# Side-chain replacements in a minibinder for PurS

The target is phosphoribosylformylglycinamidine synthase subunit PurS from a Chloroflexota bacterium.

Target sequence: MTSYTAHIKVTLKELVNDPQGLAVKDGLKTLGFEEVNNVRVGKLIQINFDAPNEEIAREQLNEMCKKLLSNVIIENYEFVLEQG

Starting binder sequence: SNEIPEELVEQVKELKKIAEEDGDFNAGVKLAWKTKAKFALLEDSPIVEEAKAAIGFIVYYAELLAAGIISPKAKQDSKDQIIEFANEIIELAQ

Modelled complex:
């Protein structure tokens, strides 16, 4: 068993409306950043877990993302996996 | 349908109630994630797949409500979506 840390980015698919992004954009324009064209808000999830090797760790991480961590209909996920 | 355990139906009803009553949205997020994890354990079927999709949306809107970085209109829309998806799961379970 080896310790791994995953850094997972969960973001909305490109054409999905982002109400958090819209609210942030409005806030930035209020502060005078009028040249802001678009804002997208996503999640960063960090998971420390044990697996026998990197190949199995990546398989398990894909399952975690598909089954729980993202809404696969409206979100994309990507991750970077580190040993330790 | 017996494919969705009554315990999960009761959890979905509680998520609906939190949205309807402007309850504790942080508690709502916690319950939504727990509920989604339990749905993920169910054996797949057309009914279960539809319920899994619905609980996925409930989690998404629950997090929007808890973060609170949204307009008043988006807040109301998010509550309406949770209620609608919760009703979908409740209907599937009958």

All structures and binding outcomes here are computer predictions, not measurements.

## K30→Q and D80→N

The first variant combines K30→Q and D80→N in the binder, and the result is a predicted gain. Both swap a charge for a neutral amide, in helices 2 and 4 respectively. Neither position has a steady target contact before or after, so contacts don't explain the gain, and neither replacement can be credited alone. This becomes the best design so far.

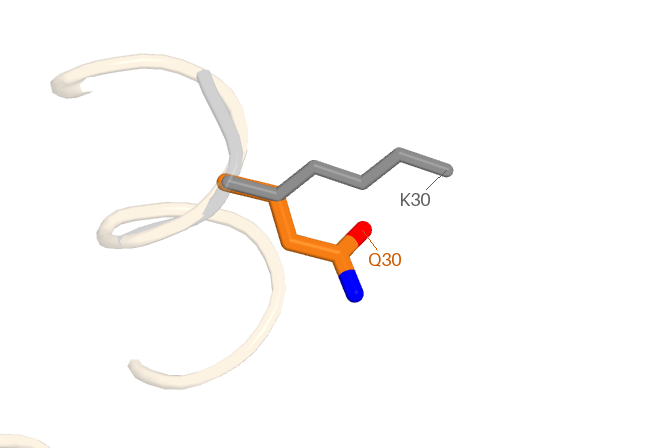
K30→Q, with no target residue near enough to draw; close-ups show the old side chain in gray, the new in orange and target residues in blue. In every panel, a dashed line is a polar contact in that particular model; the discussion ignores those that don't recur across predictions.

## F57→N

F57→N gives a large predicted loss. In binder helix 3, F57 rests against I73 and I74 in a target loop, and with asparagine the model cannot place the binder reliably. A small polar amide is probably a poor substitute for a ring covering two hydrophobic side chains. F57 stays.

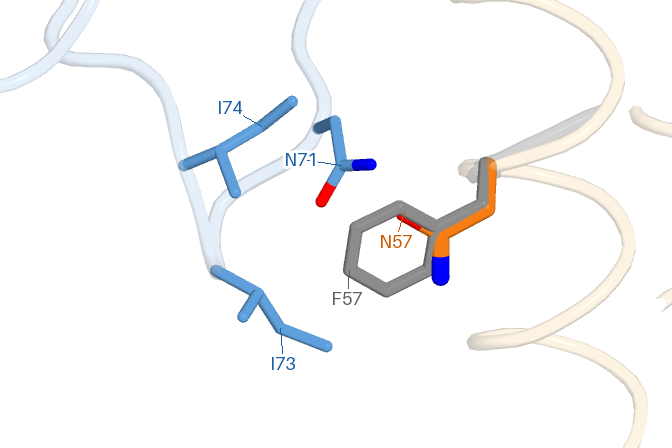
F57→N laid onto the earlier design's pose, with target N71, I73 and I74.

## A40→E

With A40→E, the design is expected to be a much weaker binder. A40, in helix 2, only grazes target K67. Glutamate lies against that lysine, but no salt bridge appears despite the opposite charges. It may be crowding the site, or shedding water without compensation. Alanine is retained.

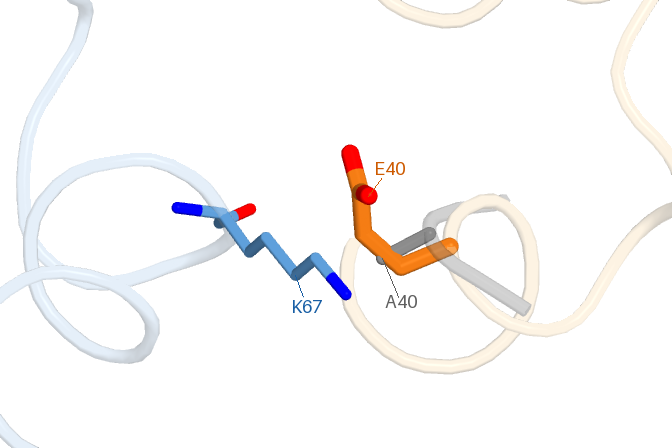
A40→E beside target K67.

## I70→F

A large predicted loss follows I70→F. From a binder loop, I70 contacts P19 and Q20 on a target helix, whereas the phenylalanine variant has no trustworthy docked arrangement. Both side chains are hydrophobic, so the likely problem is the size and shape of the rigid ring. I70 remains.

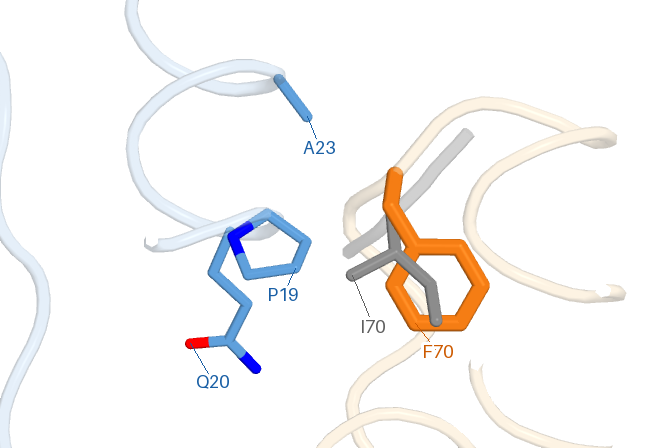
I70→F with target P19, Q20 and A23.

## I69→W

I69→W leaves predicted binding about the same. This binder loop residue only brushes target P19, Q20, A23 and V24, while tryptophan settles against Q20 and V24 and reaches V41. There is evidently room for bulk, but the closer contact brings no net benefit, and the replacement is not kept.

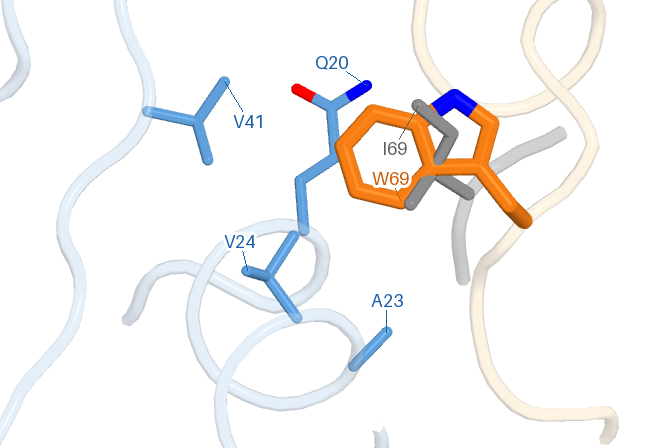
I69→W with target Q20, A23, V24 and V41.

## A37→V

The A37→V variant is expected to be a weaker binder. In helix 2, A37 makes marginal contact with target L68, and valine presses more firmly against it. That sounds attractive, but a β-branched side chain is less comfortable in a helix and may disturb the neighboring fit. Alanine stays.

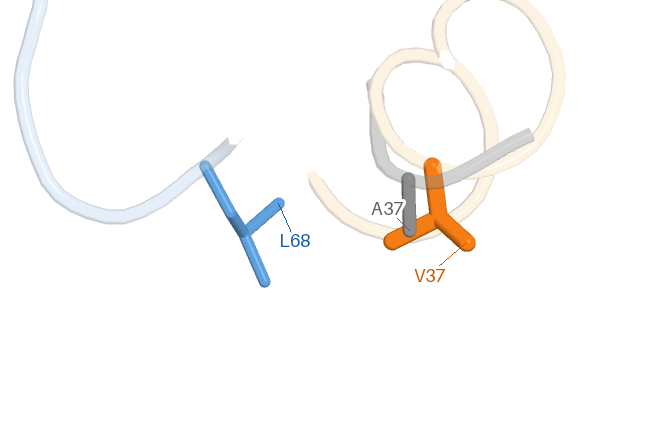
A37→V next to target L68.

## V29→E

V29→E yields a predicted gain. Neither side chain at this helix 2 position touches the target consistently, so the contacts offer no explanation. Glutamate suits a helix better than valine and adds negative charge, either of which might help indirectly. E29 joins Q30 and N80 in the best design so far.

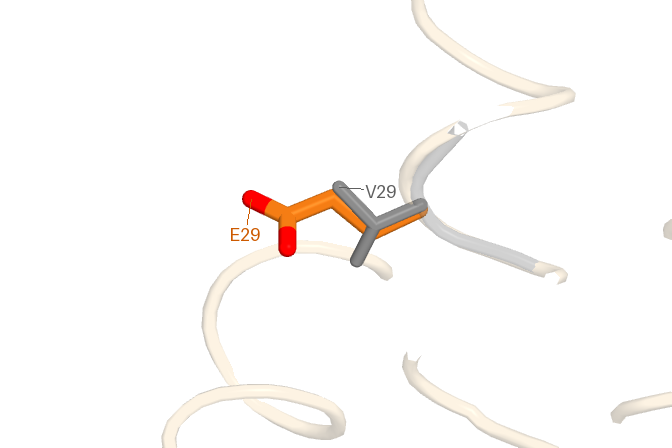
V29→E, with no target residue close enough to show.

## K36→A

Making K36→A produces a large predicted loss. From binder helix 2, K36 hydrogen-bonds to the backbone of target L68 and S70 and also lies against L68. Alanine loses those bonds and scarcely reaches L68, and closer contact between binder A37 and L68 does not make up for it. Lysine probably suits this spot because its amino group can donate to backbone carbonyls while its carbon chain covers the leucine. K36 is kept.

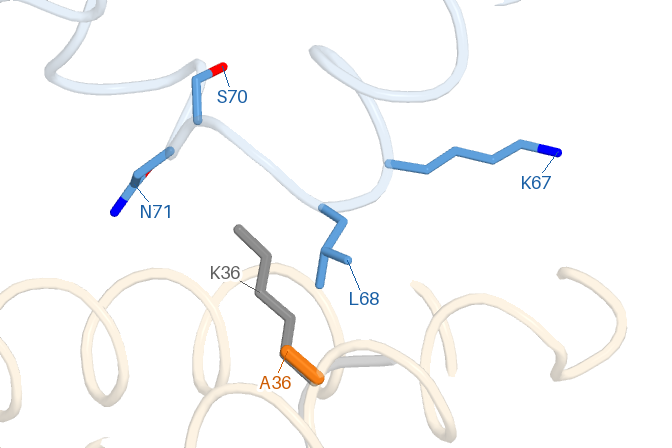
K36→A with target K67, L68, S70 and N71.

## K79→M

Predicted binding is essentially unchanged by K79→M. Neither lysine nor methionine at this helix 4 position forms a lasting target contact, which fits the indifference to losing the charge. The replacement is not carried forward.

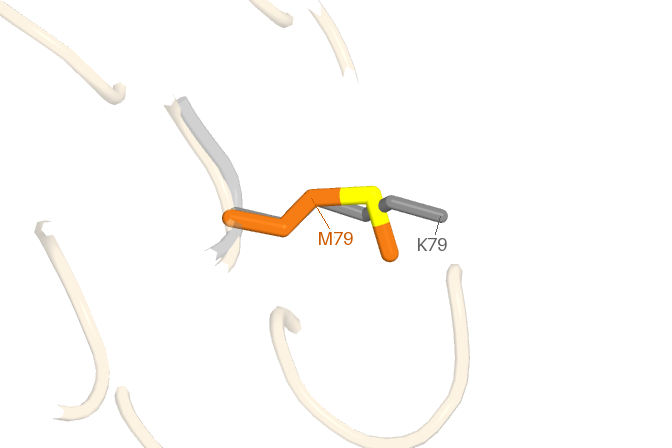
K79→M, with no target residue within drawing range.

## F57→Y and I69→V

Together, F57→Y and I69→V make what is expected to be a much weaker binder. Binder Y57 still sits on target I73 and I74, and V69 keeps the faint contacts of I69 with P19, Q20, A23 and V24. The contacts thus reveal little. A hydroxyl may be unwelcome near the isoleucines, or the shorter loop residue may fit less well, but this variant cannot separate the two. Both are dropped.

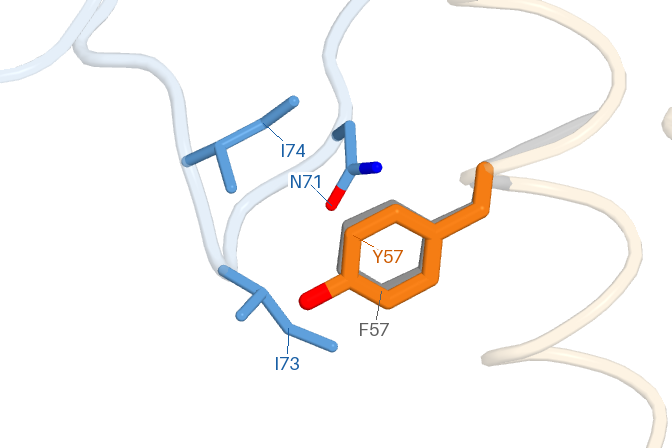
F57→Y with target N71, I73 and I74.

## E10→Q

E10→Q makes no appreciable difference to predicted binding. The position is in binder helix 1 and has no stable target contact with either side chain, so its charge seems to matter little. E10 stays.

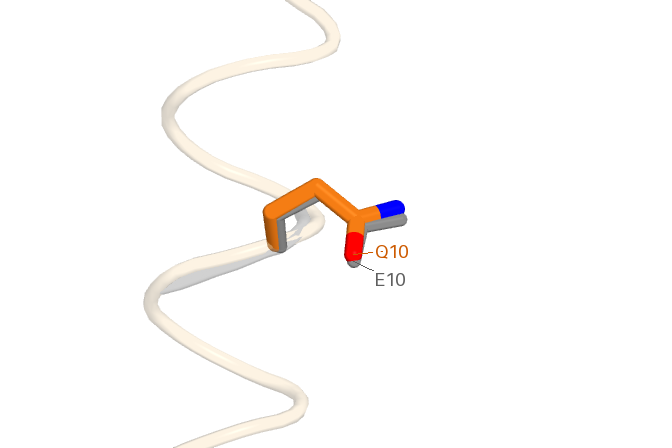
E10→Q, with no target residue near enough to appear.

## Y60→Q

For Y60→Q, the outcome is a large predicted loss. Y60, about a turn along helix 3 from F57, lies against target L12 in a strand and I74 in a loop. With glutamine, the model finds no dependable binding position. A flexible polar chain presumably cannot replace the broad ring spanning those hydrophobic residues. Tyrosine is retained.

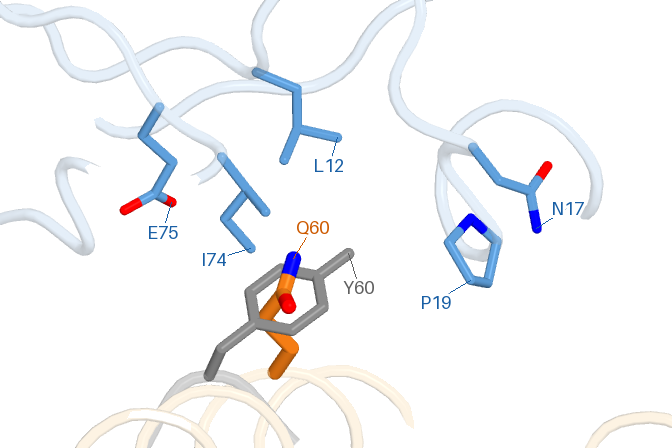
Y60→Q with target L12, N17, P19, I74 and E75.

## L64→Q

L64→Q is expected to give a weaker binder. Both side chains reach from helix 3 to target Q20, but glutamine gains no hydrogen bond there. Leucine may simply cover the carbon portion of Q20 better: a polar target residue does not always call for a polar partner. L64 remains.

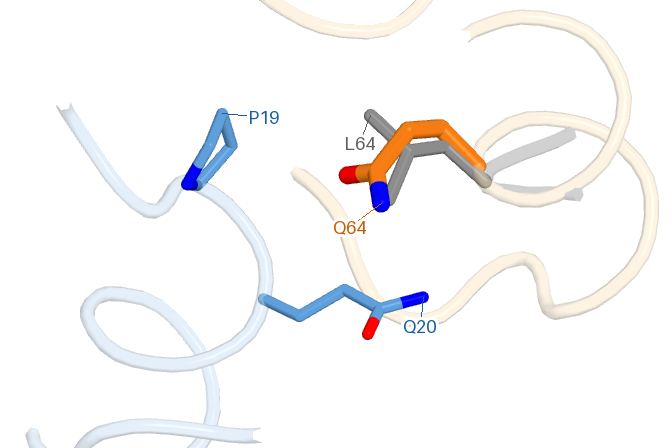
L64→Q beside target P19 and Q20.

## W33→Y

W33→Y brings a predicted gain. In binder helix 2, tryptophan contacts target L68 and L69, while tyrosine keeps L68 and gives up L69. The smaller ring may let the helix seat more comfortably, though no new contact accounts for the improvement. Y33 enters the best design so far.

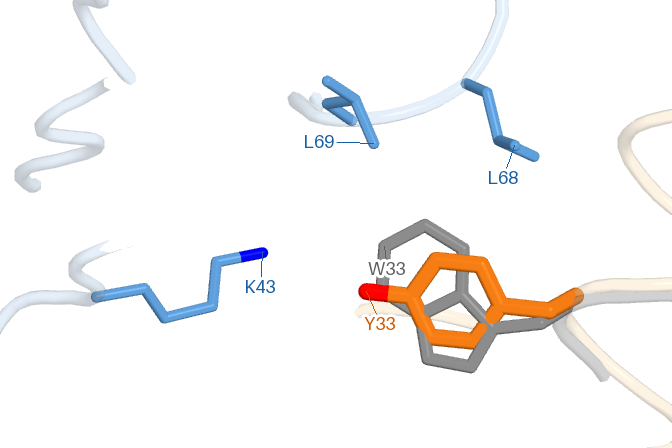
W33→Y with target K43, L68 and L69.

## I69→V

On its own, I69→V gives a predicted loss. Like isoleucine, valine only skims target P19, Q20, A23 and V24. Since tryptophan was tolerated, this loop position may need a minimum of bulk. The loss is milder than that of the pair with F57→Y, suggesting that Y57 also hurt, although the background design has since changed. I69 stays.

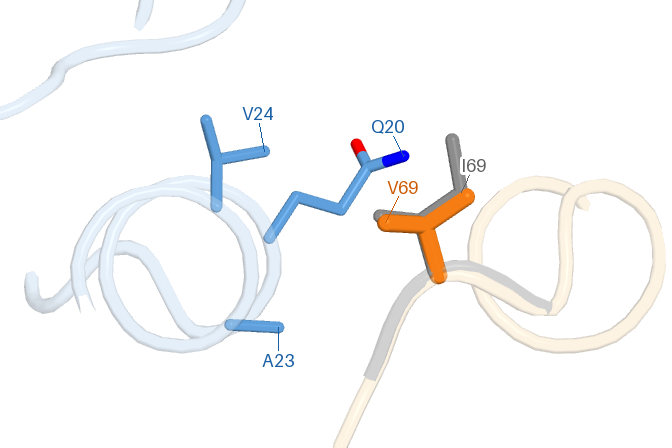
I69→V with target Q20, A23 and V24.

## I70→A

After I70→A, the design is expected to be a weaker binder. Alanine holds on to target P19 but loses Q20, which binder I69 now contacts more closely without restoring the predicted binding. With phenylalanine also unfavorable, the site appears to prefer a medium-sized aliphatic side chain. I70 is kept.

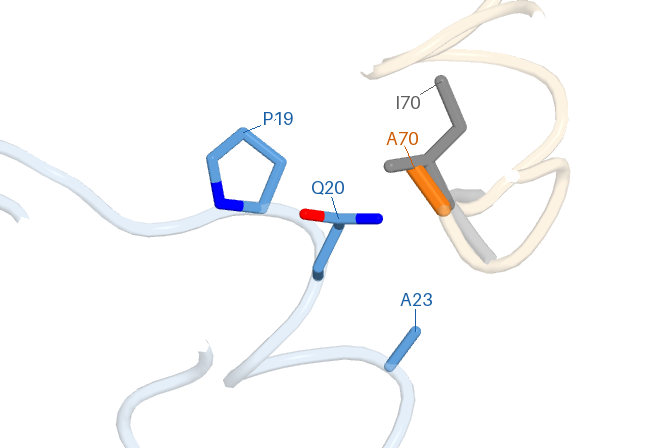
I70→A with target P19, Q20 and A23.

## The final design

The best design overall carries V29→E, K30→Q, W33→Y and D80→N, a large predicted gain over the start, and its interface is modelled with confidence. Of these positions, only 33 steadily contacts the target.

Final binder sequence: SNEIPEELVEQVKELKKIAEEDGDFNAGEQLAYKTKAKFALLEDSPIVEEAKAAIGFIVYYAELLAAGIISPKAKQDSKNQIIEFANEIIELAQ

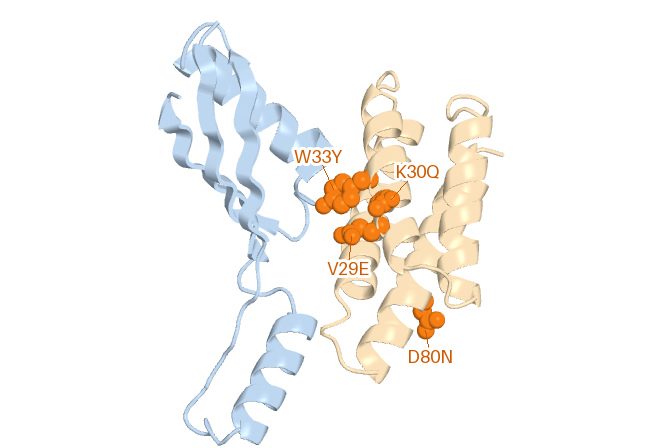
The final complex, with the target pale blue, the binder pale orange and side chains that differ from the start as orange spheres.

## What PurS wants from a binder

The predictions favor aromatic rings at binder positions 57 and 60, phenylalanine and tyrosine respectively, covering target L12, I73 and I74. They also favor K36 for its hydrogen bonds to the L68 and S70 backbone, and tyrosine over tryptophan at 33 against L68. Around target P19 and Q20, they prefer leucine at binder position 64, isoleucine at 70 and something at least as large as isoleucine at 69.

Binder G56 makes a backbone hydrogen bond to target N71, and binder E63 forms a salt bridge with target K43 while sitting near the like-charged E75. Neither binder residue was varied, so their importance is untested.

The predictions argue against polar amides at binder positions 57, 60 and 64, shortening K36 or I69, and either shrinking or enlarging I70. Alanine is favored over valine at 37 and over glutamate at 40, where closer contact with the target comes with weaker predicted binding.